User: The target is a DUF982 domain-containing protein from Hyphomicrobiales, possibly just one domain of it. The site of interest is mostly strands and loops, and the binder is a nanobody.

Target sequence: MNHGRFDEPVTILVGMGFPARIENAMEAYALLQDWPALQRSGAHTLALNACKAGVAGDVDPETVRATLIAFARRNDILVENTGPLPHGTDAGAGSGRSSFP

Starting nanobody: EVQLVESGGGLVQPGGSLTLSCAASGSTDNILFMAWYRQAPGKKRELVAGIKDGNIIHYMDSVKGRFTISRDNAKNSVYLQMNSLRAEDTAVYYCTAIIYDPPEGVRREEWGQGTLVTVSS

A model of the two together, with the target as the first chain:
Amino acid sequence: MNHGRFDEPVTILVGMGFPARIENAMEAYALLQDWPALQRSGAHTLALNACKAGVAGDVDPETVRATLIAFARRNDILVENTGPLPHGTDAGAGSGRSSFP
Amino acid sequence: EVQLVESGGGLVQPGGSLTLSCAASGSTDNILFMAWYRQAPGKKRELVAGIKDGNIIHYMDSVKGRFTISRDNAKNSVYLQMNSLRAEDTAVYYCTAIIYDPPEGVRREEWGQGTLVTVSS
Repeated sequence: MNHGRFDEPVTILVGMGFPARIENAMEAYALLQDWPALQRSGAHTLALNACKAGVAGDVDPETVRATLIAFARRNDILVENTGPLPHGTDAGAGSGRSSFP
Repeated sequence: EVQLVESGGGLVQPGGSLTLSCAASGSTDNILFMAWYRQAPGKKRELVAGIKDGNIIHYMDSVKGRFTISRDNAKNSVYLQMNSLRAEDTAVYYCTAIIYDPPEGVRREEWGQGTLVTVSS
């Protein structure tokens, strides 16, 4: 089942500042569960709880996505796309990855 | 606004070498991270190598020891030296940059058009 799949991926910086693409609530939940303990805050708690609820089907995936974006923005790790990308296989499969165009 | 132009792709035999280049132009003062991704037909794009601040470097496991990423900050260029090439390295290689955009207060990801590397006898 496609529980928690986002309409568009969220790109965030993880680890030493490398980009990660998060496509659904389960991926977001796994990321937030592995978040460094010293960097956990109220924003982390809110995002983790939203992702958990999204995985359980209690919260709409786009609400989870918005909460993840707010978390990423507050932590200054959100990456936004600024224009069309060259054609990729994601667009050919009909996935949400073609958000660039 | 930043534009990325890749070059150096081509046809090479297994065991051969190629050097890819990516030049960034435009408003390049706020480039935070540059990287090479690749995409083979029918596969997801994958991060091949990335470089932050000239000293923080990442490679995917299958290319470690064969590929070397480097950056020339004065030219805002990144290079990928590819040695001991294999058939599975065949892909379109894309240069990317993550740029901090102070007017918007966000980070943006820019992509080049790609350069084809074909490893075949």

How should I read the variants?

Model: Every structure and binding effect here is computed, and none is measured in a laboratory. Each step is compared with the best design so far, initially the starting nanobody, which the model cannot place reliably on the target. Numbering runs sequentially along each chain, without an antibody scheme.

User: What does K52S do in the binder's CDR2?

Model: With the start unplaced, K52 has no assignable partners. Serine is disfavored by the calculation. The binding mode stays uncertain, so contacts cannot explain why.

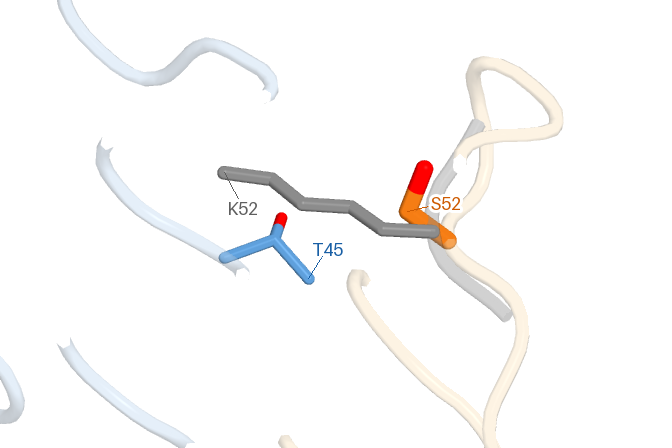
K52S is shown with target T45, with the old side chain gray, the new one orange and the target blue. Only one of the repeated predictions is pictured each time, with dashes for its possible hydrogen bonds; the text goes by what most predictions agree on, which may be fewer bonds.

User: And K52R at the same position?

Model: Replacing the same unplaced lysine is predicted to make little difference. R52 hydrogen-bonds to the backbone of target M16 and rests against G17, but without a clear gain, lysine stays.

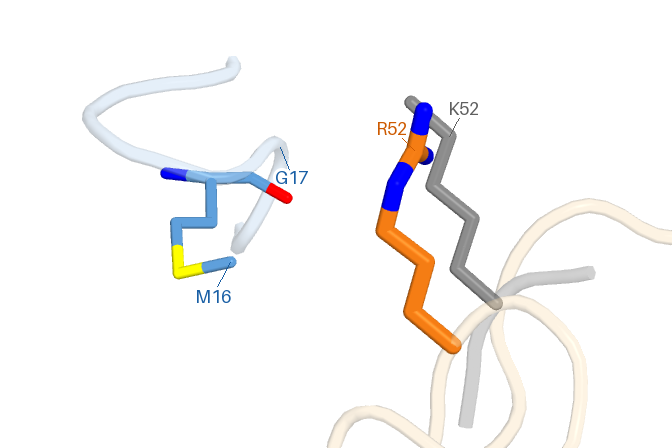
K52R is shown with target M16 and G17.

User: What about I98L with R108W in CDR3?

Model: Neither original residue has dependable contacts in the start. The variant is less likely to bind, by the model. Its placement is unresolved too, and neither change can be blamed individually.

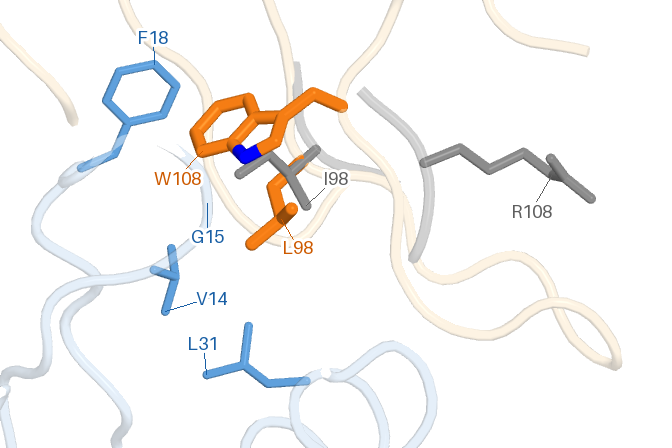
I98L and R108W appear with target V14, G15, F18 and L31.

User: How does E110L fare?

Model: The partners of binder E110 are likewise unknown. Trading its charge for a hydrophobic side chain is predicted to be harmless, with no real benefit. L110 only grazes target T82, and the start remains the best design so far.

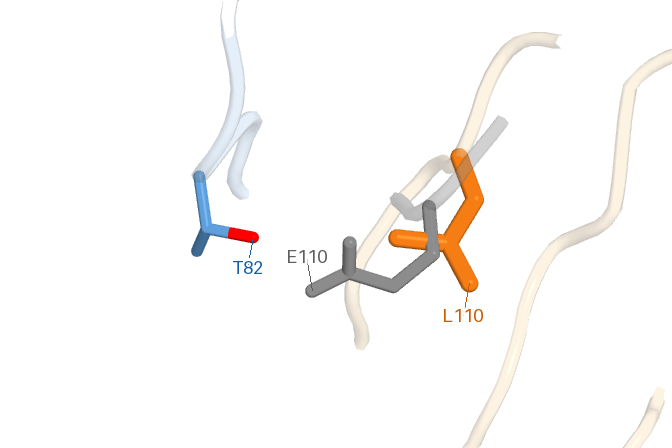
E110L is shown with target T82.

User: What happens with E104A and R108Y together?

Model: Both CDR3 residues begin without defined contacts. The pair is predicted to stabilize the complex and becomes the best design so far. The nanobody now has a credible placement, with Y108 lying against target E80, T82, G83 and P84, while A104 makes no lasting contact. A flat ring plausibly suits this glycine- and proline-containing loop, though this step does not separate the two changes.

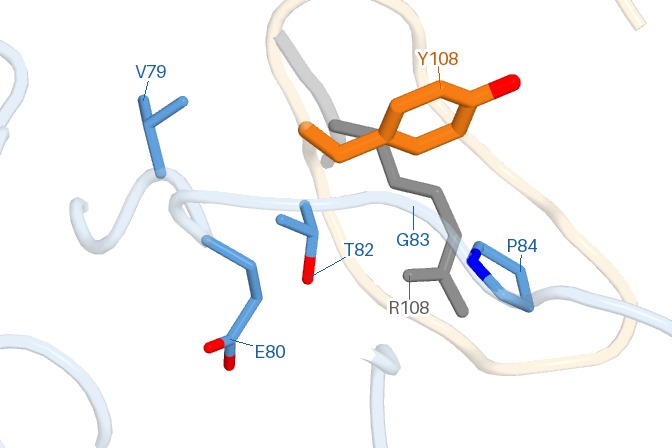
R108Y appears with target V79, E80, T82, G83 and P84.

User: On that design, what does H58N do?

Model: H58, in CDR2, leans on target F18. The calculation has no real preference between the two versions. Asparagine still reaches F18, suggesting that this contact needs no ring, although binder Y37 loses touch with target R21. Histidine stays.

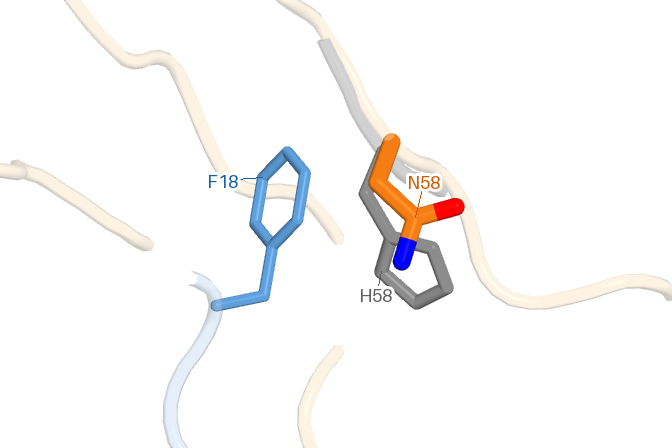
H58N is shown with target F18.

User: And Y108L?

Model: Y108 covers target E80 and the stretch from T82 to P84. Leucine is predicted to be very harmful, and the nanobody can no longer be placed reliably. Hydrophobicity alone seems insufficient here: a branched side chain probably cannot replace tyrosine's broad face against the loop.

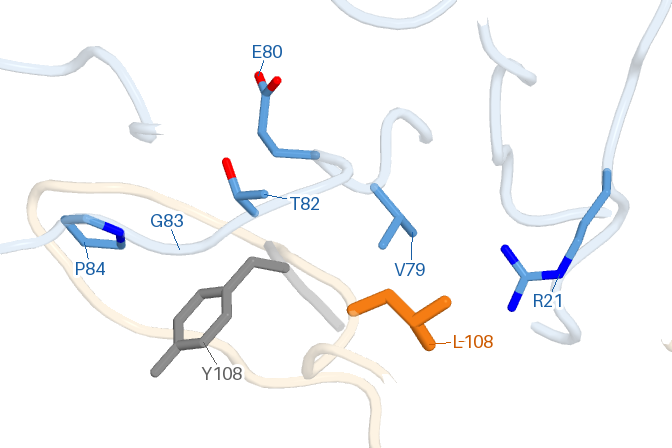
Y108L appears with target E80, T82, G83 and P84.

User: What about combining H58V and E110D?

Model: Binder H58 contacts target F18, while E110 just brushes target R97. The combination is strongly disfavored by the calculation. No trustworthy arrangement remains, and this step alone cannot say which change is responsible.

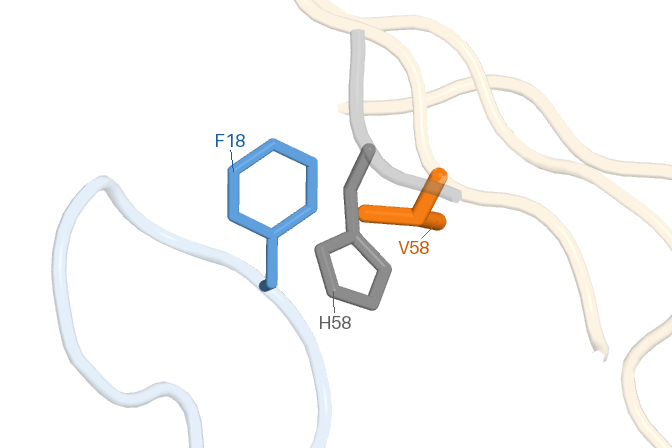
H58V is shown with target F18.

User: How do R107K and E109M fare together?

Model: In CDR3, R107 lies against target L13, D76 and V79, forms a salt bridge with D76 and hydrogen-bonds to its backbone. Its own backbone bonds to that of target E80. Binder E109 forms a salt bridge with target R21.

The pair is predicted to be harmless but no improvement, so it is not kept. K107 preserves most of arginine's interactions. M109 exchanges the salt bridge for contact with target P19 and a backbone hydrogen bond to E80, while binder Y37 parts from target R21. Gains and losses may cancel.

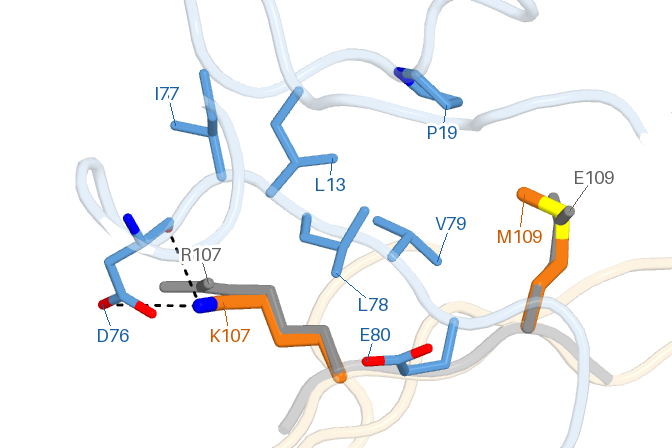
R107K and E109M appear with target L13, P19, D76, V79 and E80.

User: What does H58Q do?

Model: Histidine here sits against target F18. With glutamine, the design is about as likely to bind, by the model. Like asparagine, it keeps the F18 contact, so the position seems to accept several polar side chains. H58 is retained.

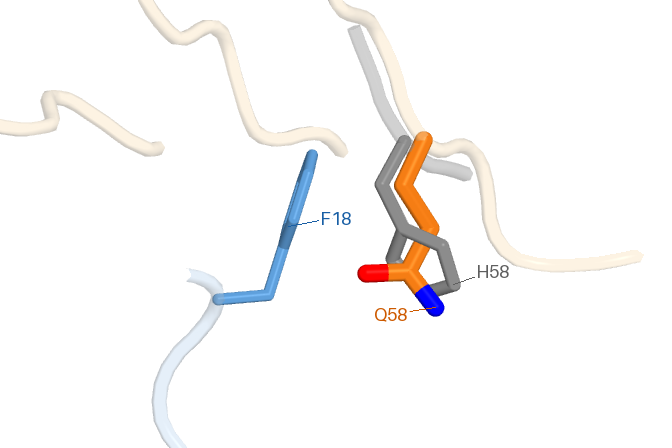
H58Q is shown with target F18.

User: And E110D by itself?

Model: E110 has only a glancing contact with target R97. Shortening it by one carbon is predicted to destabilize the complex greatly, leaving no dependable placement. That faint contact does not explain the result, particularly as leucine is tolerated in the starting design. E110D could, however, account for the loss when paired with H58V, so valine's own effect remains unknown.

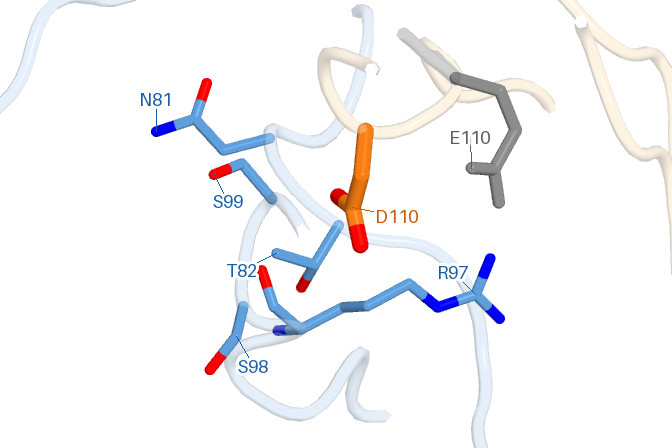
E110D appears with target N81, T82, R97, S98 and S99.

User: What happens with R107G?

Model: R107 reaches target L13 and V79, pairs with the charge of D76 and bonds to the backbone of E80. Glycine is predicted to be harmful, and the binding mode becomes uncertain. Unlike lysine, it offers neither a long hydrocarbon stem nor a positive tip, and it may also loosen CDR3.

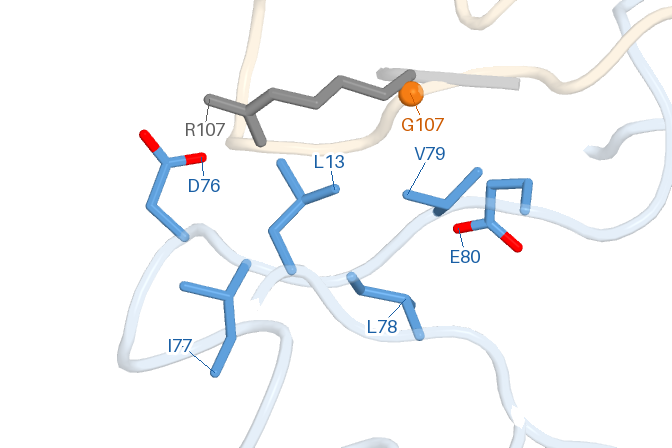
R107G appears with target L13, D76, V79 and E80.

User: How about Y108R with E109I?

Model: Y108 rests on the target loop around G83, and E109 pairs with target R21. The calculation disfavors this variant and gives no reliable contacts for it. Losing the ring is a plausible cause, given Y108L, but isoleucine's contribution is not isolated.

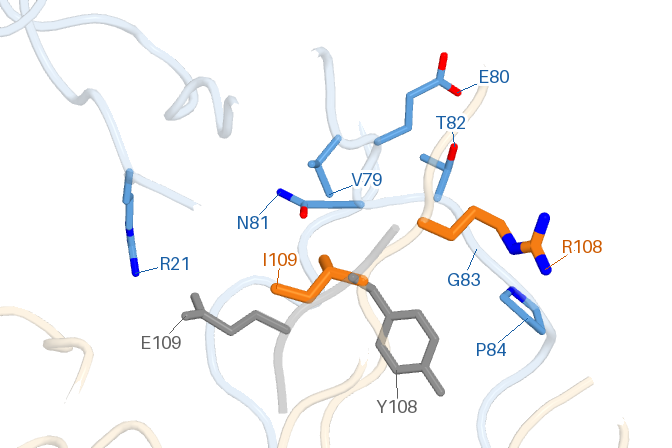
Y108R and E109I appear with target R21 and V79 through P84.

User: What about G50A with V106L?

Model: G50, in CDR2, skims target F18, and V106, in CDR3, touches target E80. Together the changes make binding less likely, by the model. Both add bulk and might crowd the interface, but with the placement unresolved, that is only a guess.

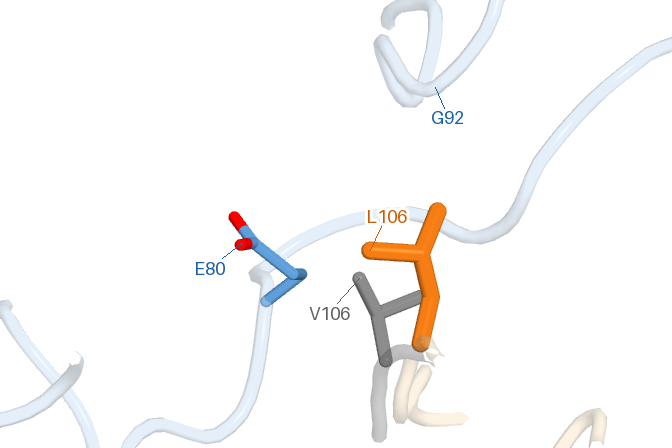
V106L is shown with target E80 and G92.

User: What does E109L do alone?

Model: It removes the glutamate that forms a salt bridge with target R21. The change is strongly favored by the calculation and joins E104A and R108Y in the best design so far.

L109 nestles against target T11 and V79, and its backbone hydrogen-bonds to that of E80. Target R21 loses binder Y37 and meets binder R45, despite their like charges. Nonpolar contact with the strands, plus backbone pairing, seems to outweigh the lost salt bridge. Methionine makes the same backbone bond without a net gain, so leucine's fit may matter, although the accompanying R107K clouds that comparison.

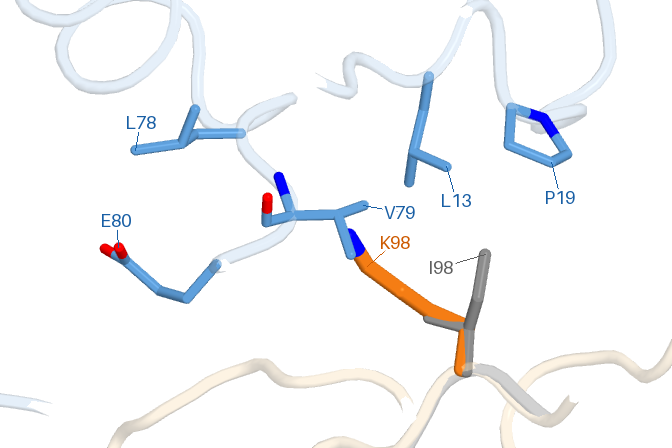
I98K appears with target L13, P19, L78, V79 and E80.

User: Stepping back to the design that still has E109, how does I98K compare with it?

Model: I98, in CDR3, sits against target P19 and V79. Lysine is predicted to destabilize that complex severely, and no reliable placement remains. Burying a charge against these nonpolar residues is probably costly. I98 stays, and the design carried forward is the one with E109L.

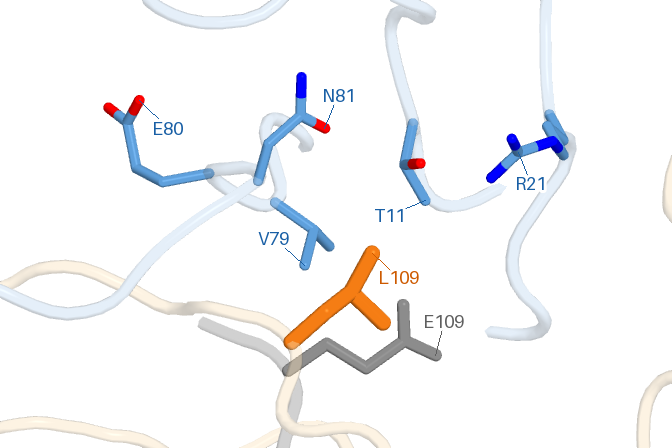
E109L appears with target T11, R21, V79, E80 and N81.

User: On the design with E109L, what does F33V do?

Model: F33, in CDR1, contacts target F18 and P19. Valine is predicted to be helpful and is carried forward. V33 keeps only F18, while binder Y37 gains contact with target P19, K52 with target F18, and V106 with target E80. Binder K44 loses its contact with target E23. The smaller side chain may let its neighbors settle closer.

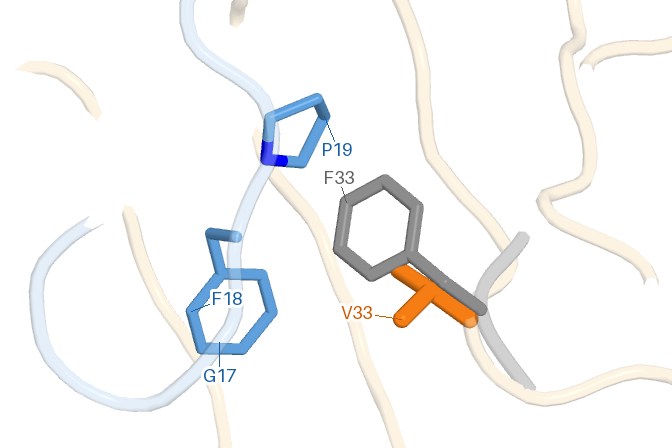
F33V is shown with target G17, F18 and P19.

User: And V106G?

Model: V106 now lies against target E80 and P84. Glycine is disfavored by the calculation. It holds no consistent contact with the target, so lost packing and a more flexible CDR3 are likely reasons. Valine stays.

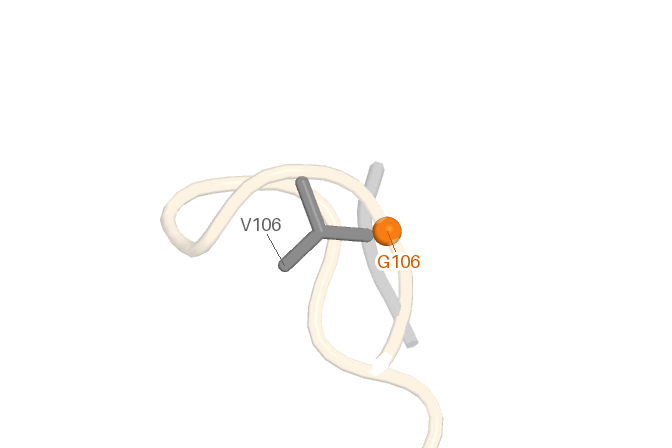
V106G is shown with no target residue close enough to be drawn.

User: Which design comes out best overall?

Model: The one carrying F33V, E104A, R108Y and E109L. It is far more likely to bind than the start, by the model, and its interface is predicted with confidence.

Its sequence is: EVQLVESGGGLVQPGGSLTLSCAASGSTDNILVMAWYRQAPGKKRELVAGIKDGNIIHYMDSVKGRFTISRDNAKNSVYLQMNSLRAEDTAVYYCTAIIYDPPAGVRYLEWGQGTLVTVSS

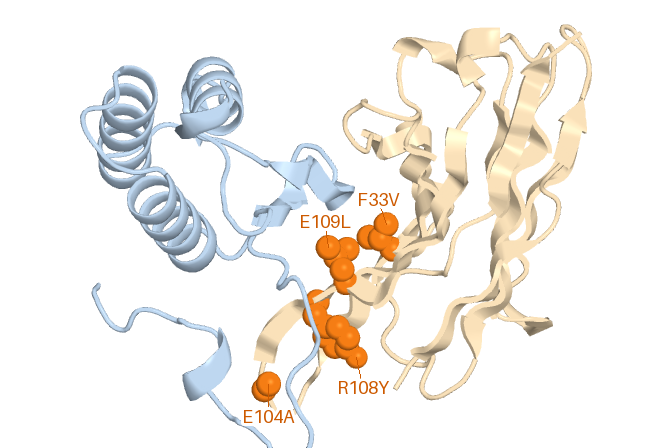
The whole complex shows the target in pale blue and the binder in pale orange, with side chains that differ from the start as orange spheres.

User: What does this target want from a binder?

Model: The predictions favor a CDR3 that runs along target D76 to P84, with binder positions 107 and 109 bonding backbone to backbone with target E80. They favor a long, positive side chain at 107 for target D76, tyrosine at 108 against the loop around G83, and leucine at 109 against T11 and V79. Binder I98 supplies nonpolar contact with target P19 and V79, and binder V106 covers target E80 and P84.

A second patch centers on target F18 and P19. Binder V33, K52, I56 and H58 surround F18, while framework Y37 and L47 meet P19, and nearby K44 forms a salt bridge with target E27. Valine is preferred to phenylalanine at binder position 33, while 52 tolerates arginine and 58 tolerates asparagine or glutamine.

In the binder, the predictions argue against lysine at 98, glycine at 106 or 107, leucine at 108, serine at 52 and aspartate at 110, though the modelled contacts do not explain that last sensitivity.